Biochemist: An arginine stands at one edge of this site, next to a helical surface rich in leucine and alanine. The target is a DUF3572 domain-containing protein from Alphaproteobacteria, or possibly one domain of it.

The target sequence is MRQSKPSAQAETIALNLLEYIASDGDRLAAFLGTTGFAAGDLRAAAGNPEFLAGVMDYAFGNEPLLVDYASSFRITPEELARAHHQLCGGTM

The starting design, a 93-residue minibinder, is QARRRRRAPARFAEIFRRALRRLARRFEGSGGLSEEDEREIRRFKVLLYILLQMLEMAQARGEAEEAIELQAEIEEFLEPFFRFLRRRIRRAQ

The two are predicted to dock like this:
């Protein structure tokens, strides 16, 4: 109840990451190929905040991507971990 | 469905941008959108961008059936976006 939704910062970090993935064709192709997301999954994601948790999960399993993203946006490892934790509802 | 003419991703992007401009205009007198609304709009924008990139990739590969399916998915994606906008516009009135 205290944290019924992720913080604004956590959502912003995840949305920036998703946009970073999507901005490069190779990154996007790897994302789609690894996660298996189809267009219908993405359409449903528009109303589902849990999708951003999945994006963060993908990045945490892809350290080169996570490091490059963090460097580009000046995000500390602690901020990334906190954002990931909050998006997963503190159940990680 | 074997359509000779491909549908340009830019057309969907224009529809989306036009809807956002109408929303912004209606909220100027009401103090603007909340931060949560802005994040929701951002989420729609990023997801639409990904769908458009998937469509471009399918078109570039000549995968006509996939491209037709993606166009249909994008049209259905815009439904919840327009619903979201209508709810906010009603609140501004």
């Amino acid at each position: 109840m205290r944290q019924s939704k992720p913080s604004a910062q956590a959502e912003t970090i995840a949305l920036n990451l998703l946009e970073y993935i999507a901005s490069d064709g190779d990154r996007l192709a790897a994302f789609l190929g690894t996660t298996g997301f189809a267009a219908g999954d993405l359409r449903a994601a528009a109303g589902n905040p849990e999708f951003l948790a999945g994006v963060m999960d993908y990045a945490f399993g892809n350290e080169p991507l996570l490091v490059d993203y963090a460097s580009s946006f000046r995000i500390t490892p602690e901020e990334l971990a906190r954002a990931h934790h909050q998006l997963c509802g503190g159940t990680m | 469905q074997a359509r000779r003419r491909r549908r340009a991703p830019a057309r969907f992007a224009e529809i989306f941008r036009r809807a956002l401009r109408r929303l912004a205009r209606r909220f100027e007198g009401s103090g603007g959108l909340s931060e949560e609304d802005e994040r929701e709009i951002r989420r729609f924008k990023v997801l639409l961008y990904i769908l458009l990139q998937m469509l471009e990739m399918a078109q570039a590969r000549g995968e006509a059936e996939e491209a037709i399916e993606l166009q249909a998915e994008i049209e259905e994606f815009l439904e919840p976006f327009f619903r979201f906008l209508r709810r906010r516009i009603r609140r501004a009135q």

Structural biologist: All the structures and outcomes here are computed, not measured. The binder's second helix lies across the site, and its third reaches that arginine, the target's R43. The binder has its own R43, so the two need keeping apart.

Biochemist: The binder's E36, in helix 2, has no lasting contact with the target. Is E36K an upgrade?

Structural biologist: More of a sidegrade, by prediction. Lysine finds no steady partner either, which probably explains why reversing the charge matters so little. The start remains the working design.

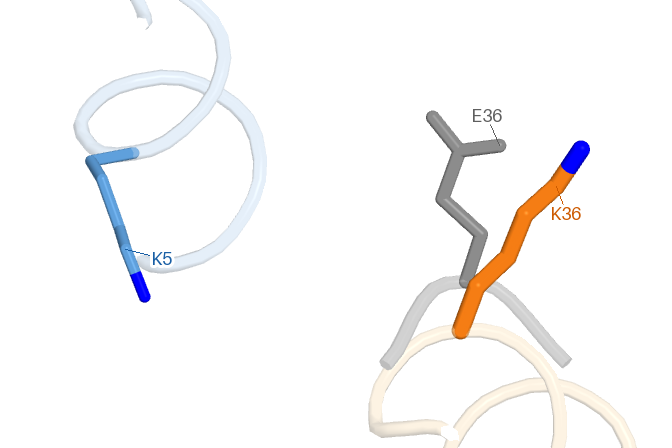
E36K is shown near the target's K5, with the old side chain gray, the new one orange and target residues blue. Dashes in these pictures mark polar contacts in a single prediction; the text goes by what most predictions agree on, which may be fewer bonds.

Biochemist: L51, in the same helix, rests against the target's A39 and L42. What is the expected outcome of L51N?

Structural biologist: Probably greatly diminished binding, and the variant has no reliable modelled position on the target. A polar amide is likely a poor replacement for leucine against these nonpolar side chains. We keep L51.

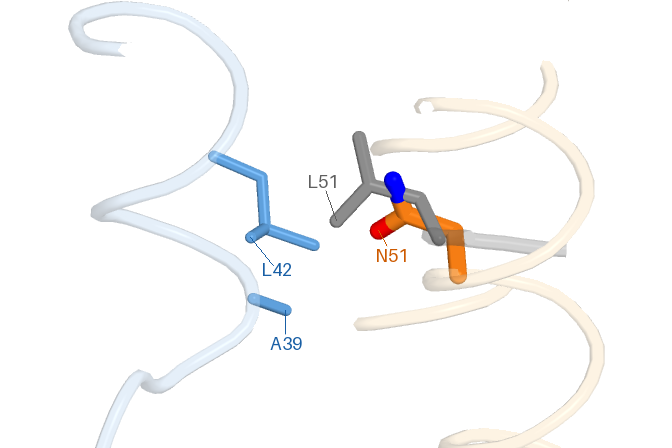
L51N is shown with the target's A39 and L42.

Biochemist: E73, in helix 3, touches the target's A39 and forms a salt bridge with its R43. How does the E73N variant compare?

Structural biologist: It is predicted to bind more tightly, and becomes the working design. Asparagine touches both residues and hydrogen-bonds to the arginine. Elsewhere, the binder's R43 gains hydrogen bonds to the target backbone at A45 and N48, and L70 meets the target's A39 as M54 leaves it. The shorter, neutral side chain may let the helices settle better, while E76 still supplies a salt bridge.

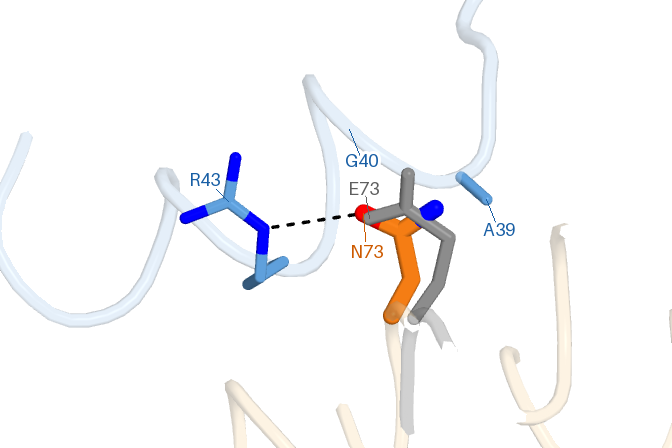
E73N is shown with the target's A39, G40 and R43.

Biochemist: The binder's K45 makes no steady target contact. Does binding go down with K45R?

Structural biologist: No, the prediction stays level. Arginine preserves the charge and also stays out of the interface, so the working design keeps lysine.

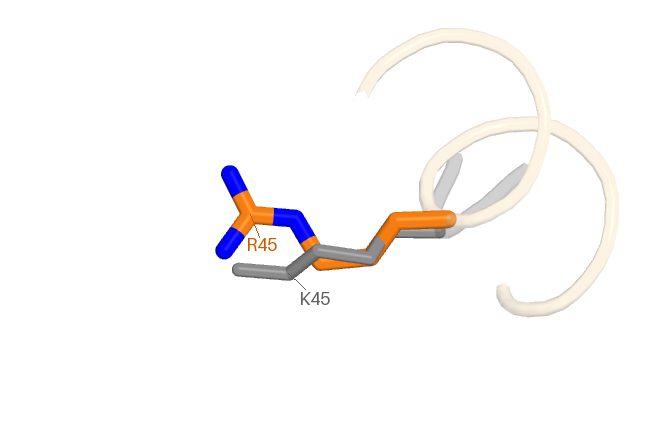
K45R is shown with no target residue close enough to draw.

Biochemist: The binder's E40 grazes the target's A46, L47 lies against its A45, A46 and F51, and E76 pairs with its R43. Tell me if E40K+L47H+E76R compromises binding.

Structural biologist: Yes, severely in the prediction, with no dependable placement of the binder. Histidine brings polarity to a nonpolar patch, and two charges are reversed, but this variant cannot separate those effects. None is kept.

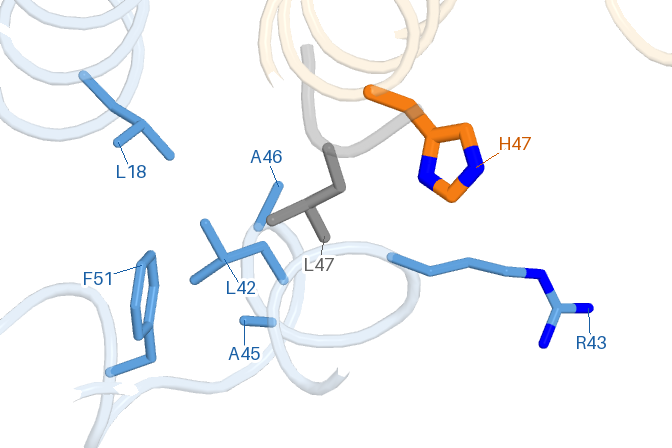
L47H is shown with target residues including A45, A46 and F51.

Biochemist: In helix 3, L70 touches the target's A39, F77 touches its R43, and P80 has no regular partner. How would a binder carrying L70I+F77L+P80E fare?

Structural biologist: Likely on par with the working design, which stays. Isoleucine and leucine preserve the old contacts, E80 adds a salt bridge to the target's R43, and M54 returns to its A39. An extra ion pair does not guarantee a gain, perhaps because water competes for exposed charges.

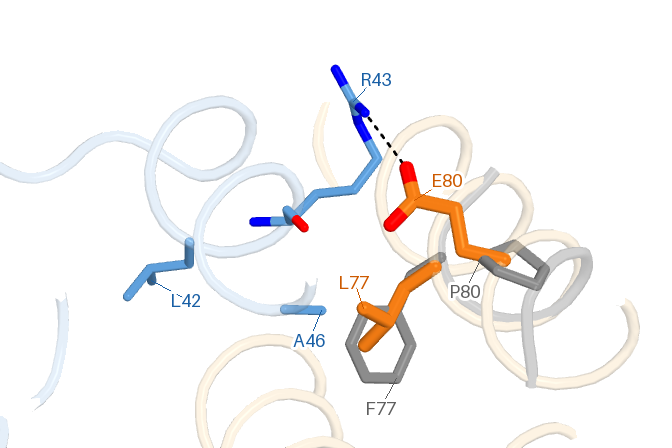
F77L and P80E are shown with the target's L42, R43 and A46.

Biochemist: I50, in helix 2, sits among the target's L18, A22, L28 and L42, while R90 in helix 3 has no steady contact. Is I50V+R90A an upgrade?

Structural biologist: Yes, a predicted upgrade, and both enter the working design. Valine retains only the target's L18 and L42, and A90 stays clear. The binder's V46 and Y49 gain contacts with the target's L15 and E19, respectively. Its R43 takes over the salt bridge to the target's E11 from R39, while losing the backbone bond to A45. A smaller residue may seat the helix better, though neither substitution is tested alone.

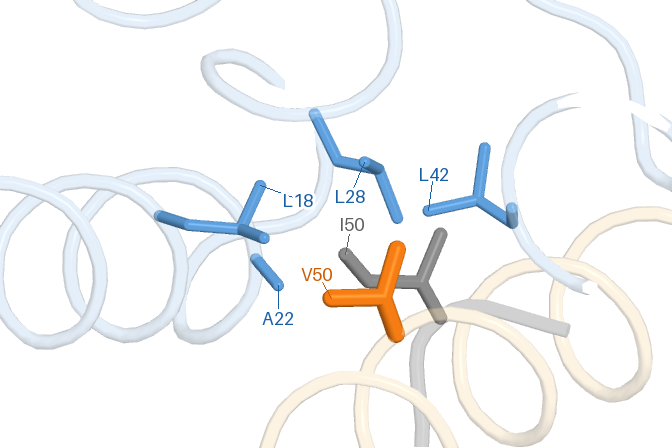
I50V is shown with the target's L18, A22, L28 and L42.

Biochemist: The binder's R43 now meets the target's E11 and L15, L47 its A45 and A46, and Q53 its A22. What is expected from R43K+L47I+Q53A?

Structural biologist: Probably diminished binding, so we pass over it. Lysine keeps the old contacts and adds a hydrogen bond to the target's A46 backbone, isoleucine keeps leucine's partners, and alanine only brushes the target's A22 and L28. The thinner contact at 53 could matter, but the cause is not isolated.

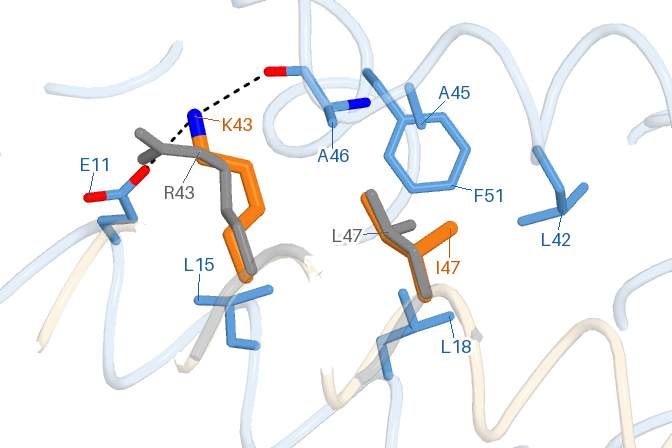
R43K and L47I are shown with target residues including E11, L15, A45 and A46.

Biochemist: The binder's F44 skims the target's A46, and E76 still pairs with the target's R43. Describe how F44Y+E76R binds.

Structural biologist: It is modelled to bind about as the working design does, and is not adopted. Tyrosine rests more fully on the target's A46, while R76 lies against the target's R43 despite their like charges. That salt bridge appears dispensable, at least alongside this tyrosine.

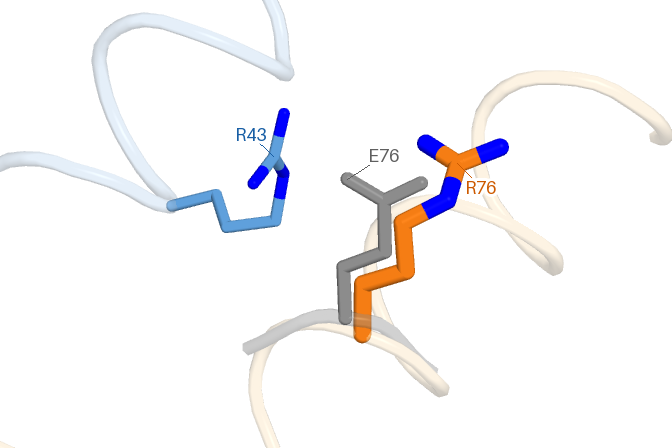
E76R is shown with the target's R43.

Biochemist: V46, in helix 2, nestles against the target's L15, L18 and E19. Does binding drop with V46L?

Structural biologist: Yes, the prediction drops sharply, so valine stays. Leucine touches the same residues, but the binder's Y49 loses the target's E19 and S23, and V50 loses its L18. Contacts gained elsewhere, including a salt bridge from the binder's R39 to the target's E11, do not compensate. The longer side chain probably props its neighbors away from the surface.

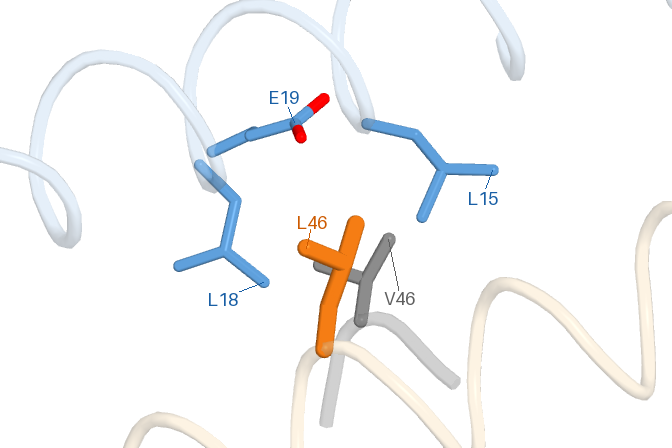
V46L is shown with the target's L15, L18 and E19.

Biochemist: The binder's R42 hydrogen-bonds to the target's N16 and pairs with its E19, while N73 and E76 hold the target's R43. Does R42M+N73Q+E76Q compromise binding?

Structural biologist: Yes, predicted binding suffers badly, and the variant is dropped. Methionine lies against the target's T12, L15 and N16 without those polar bonds. Both glutamines hydrogen-bond to the target's R43, but L70 loses its contact with A39. Removing the salt bridges together or lengthening residue 73 could be responsible.

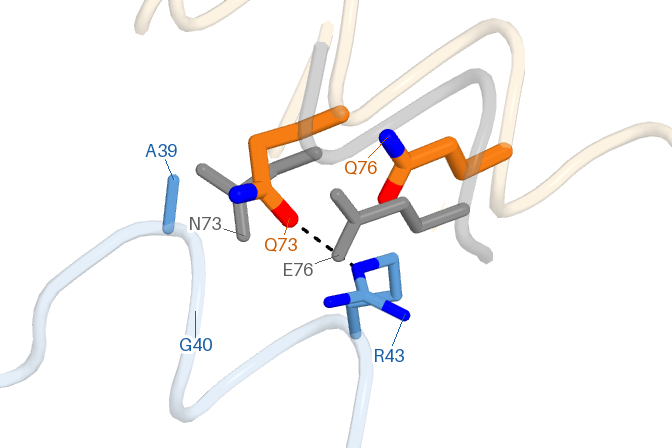
N73Q and E76Q are shown with the target's A39, G40 and R43.

Biochemist: The binder's L47 touches the target's A45 and A46, Y49 its E19, A22 and S23, and L51 its A39 and L42. How would L47I+Y49F+L51F fare?

Structural biologist: Likely on par, leaving the working design unchanged. All retain their partners, with isoleucine also reaching the target's L42 and the ring at 51 its R43, though the binder's R43 and L70 lose some packing. These positions seem to accept other nonpolar shapes, and the tyrosine hydroxyl looks unnecessary in this combination.

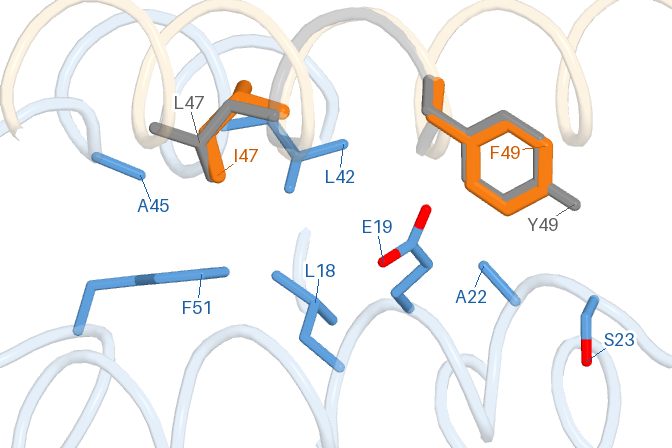
L47I and Y49F are shown with target residues including E19, A22, S23, L42 and A45.

Biochemist: Take L47 alone, against the target's A45 and A46. Is L47E an upgrade?

Structural biologist: No, a large predicted downgrade, so leucine stays. Glutamate trades that packing for a salt bridge with the target's R43, and the binder's R42 loses its bonds to the target's N16 and E19. Together with the isoleucine and histidine variants, this suggests that position 47 needs a nonpolar side chain.

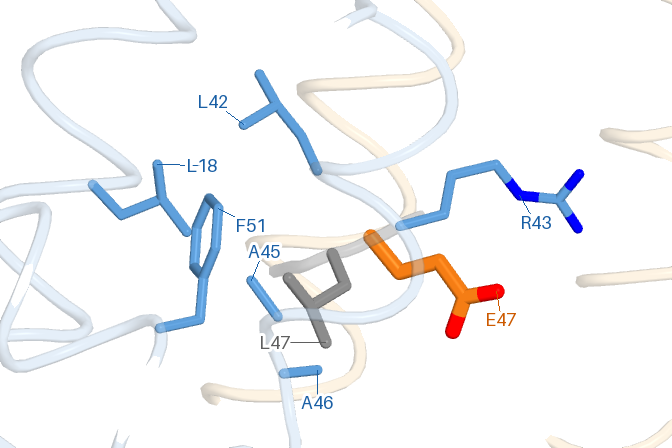
L47E is shown with target residues including R43, A45, A46 and F51.

Biochemist: The binder's F44 lightly touches the target's A46, L51 covers its A39 and L42, and N73 meets its A39 and hydrogen-bonds to its R43. What is the expected outcome of F44M+L51F+N73L?

Structural biologist: Probably much weaker binding, so none is carried forward. Methionine has no steady contact, and phenylalanine shifts to the target's L42 and R43. Leucine fills asparagine's place but cannot make its hydrogen bond, and the binder's L47 and F77 lose contacts too. Since L51F is tolerated in another combination, the missing bond is a plausible cause, though unproven.

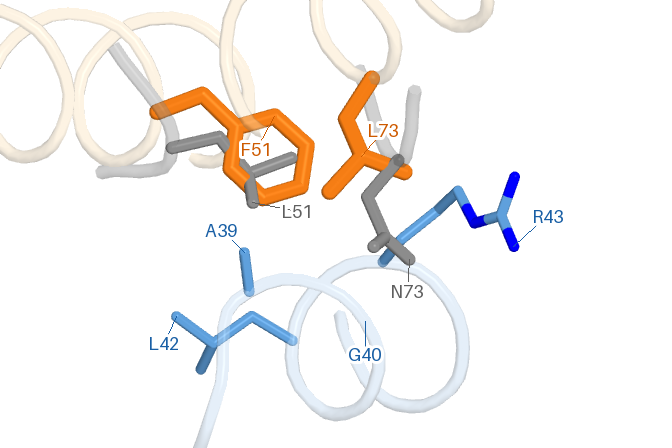
N73L and L51F are shown with the target's A39, G40, L42 and R43.

Biochemist: The binder's V50 sits against the target's L18 and L42. How does V50N bind by comparison?

Structural biologist: Far more weakly, according to the prediction, which settles on no convincing arrangement. Asparagine is close to valine in size, so the likely problem is burying an amide between leucines that offer it no side-chain hydrogen bonds. Valine is retained.

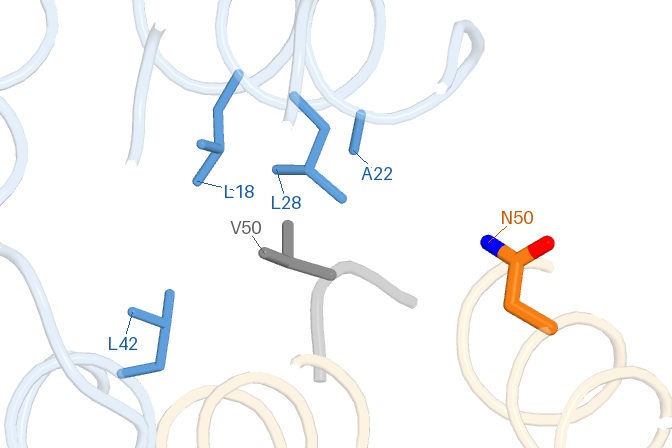
V50N is laid onto the earlier design's pose, with the target's L18, A22, L28 and L42.

Biochemist: Back to the binder's F44, just grazing the target's A46. Does binding go down with F44Y alone?

Structural biologist: No, it is expected to stay level, and we keep phenylalanine. Tyrosine again makes fuller contact with that alanine, to no evident benefit. This also suggests that it is not masking a large penalty from E76R in the earlier pair.

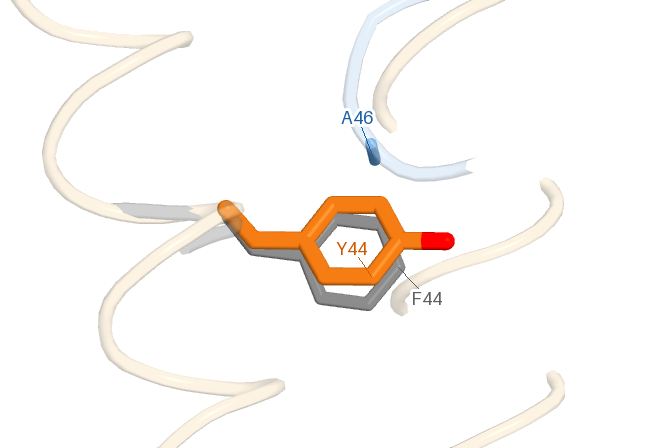
F44Y is shown with the target's A46.

Biochemist: The binder's L51 spans the target's A39 and L42, and R61 just reaches its A29. Tell me if L51V+R61L compromises binding.

Structural biologist: Yes, predicted binding weakens, and neither is kept. Valine holds only the target's L42, and L61 has no lasting contact. The binder's V50 and M54 lose that same leucine and N73 loses its hydrogen bond, although M54 and F77 find new partners. Valine may be too short here, but R61L could contribute.

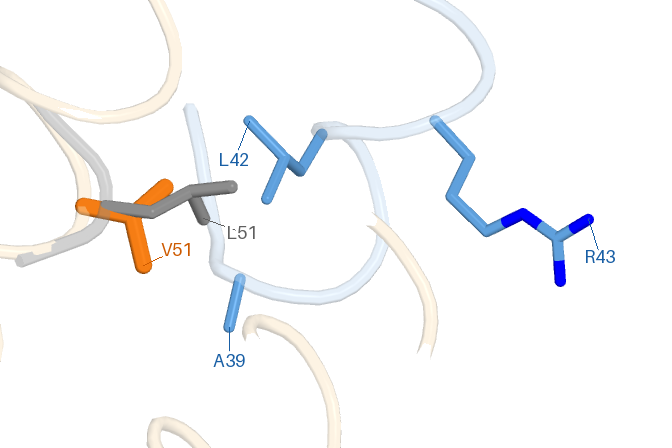
L51V is shown with the target's A39, L42 and R43.

Biochemist: The binder's R43 forms a salt bridge with the target's E11 and leans on its L15. How would R43W fare?

Structural biologist: Likely on par, so arginine stays. Tryptophan hydrogen-bonds to the target's E11 and spreads over its L15, A45 through N48, F51 and L52. However, the salt bridge goes, as does the one between the binder's R42 and the target's E19. Broader packing may simply offset those losses.

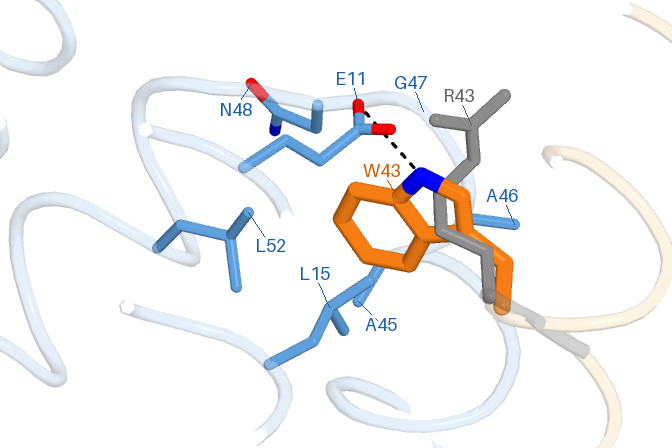
R43W is shown with target residues including E11, L15, A45, A46, N48 and L52.

Biochemist: The binder's E40 and P80 currently lack steady contacts, and Q53 touches the target's A22. Is E40Q+Q53K+P80E an upgrade?

Structural biologist: Yes, a predicted upgrade, and it becomes the working design. Glutamine hydrogen-bonds to the target's A46 backbone, lysine keeps the A22 contact, and glutamate brushes the target's R43. The binder's R42 also regains the target's L15. The new hydrogen bond may help, but no substitution can take sole credit.

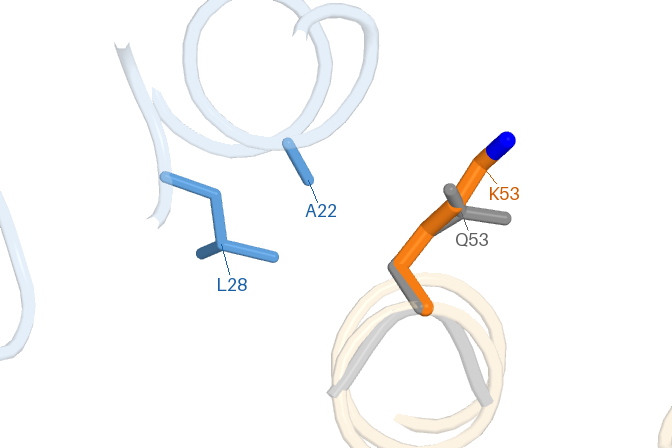
Q53K is shown with the target's A22 and L28.

Biochemist: Which design is best overall?

Structural biologist: That one, carrying E40Q+I50V+Q53K+E73N+P80E+R90A. It is predicted to bind far better than the start, with a confidently modelled interface.

Its sequence is QARRRRRAPARFAEIFRRALRRLARRFEGSGGLSEEDERQIRRFKVLLYVLLKMLEMAQARGEAEEAIELQANIEEFLEEFFRFLRRRIARAQ

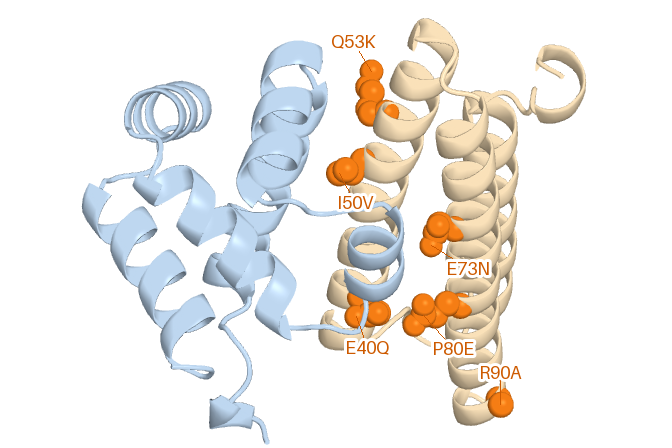
The whole final complex shows the target in pale blue and the binder in pale orange, with side chains that differ from the start as orange spheres.

Biochemist: So what does this target want from a binder?

Structural biologist: The predictions favor a nonpolar core on helix 2, at binder positions 46, 47, 50 and 51, covering the target's L15, L18, A39, L42, A45, A46 and F51. Valine suits 46 and 50. Leucine suits 47 and 51, with isoleucine at 47 and phenylalanine at 51 tolerated in one combination.

Around that core, they favor asparagine at 73 to hydrogen-bond to the target's R43, and the best design keeps the binder's R42 and R43 facing the target's T12, L15 and E11. Position 43 also accepts tryptophan, and the charges at 36 and 76 seem to matter little. They argue against polar or charged residues at 47, 50 and 51, against extra length at 46, and against giving up core packing for a salt bridge.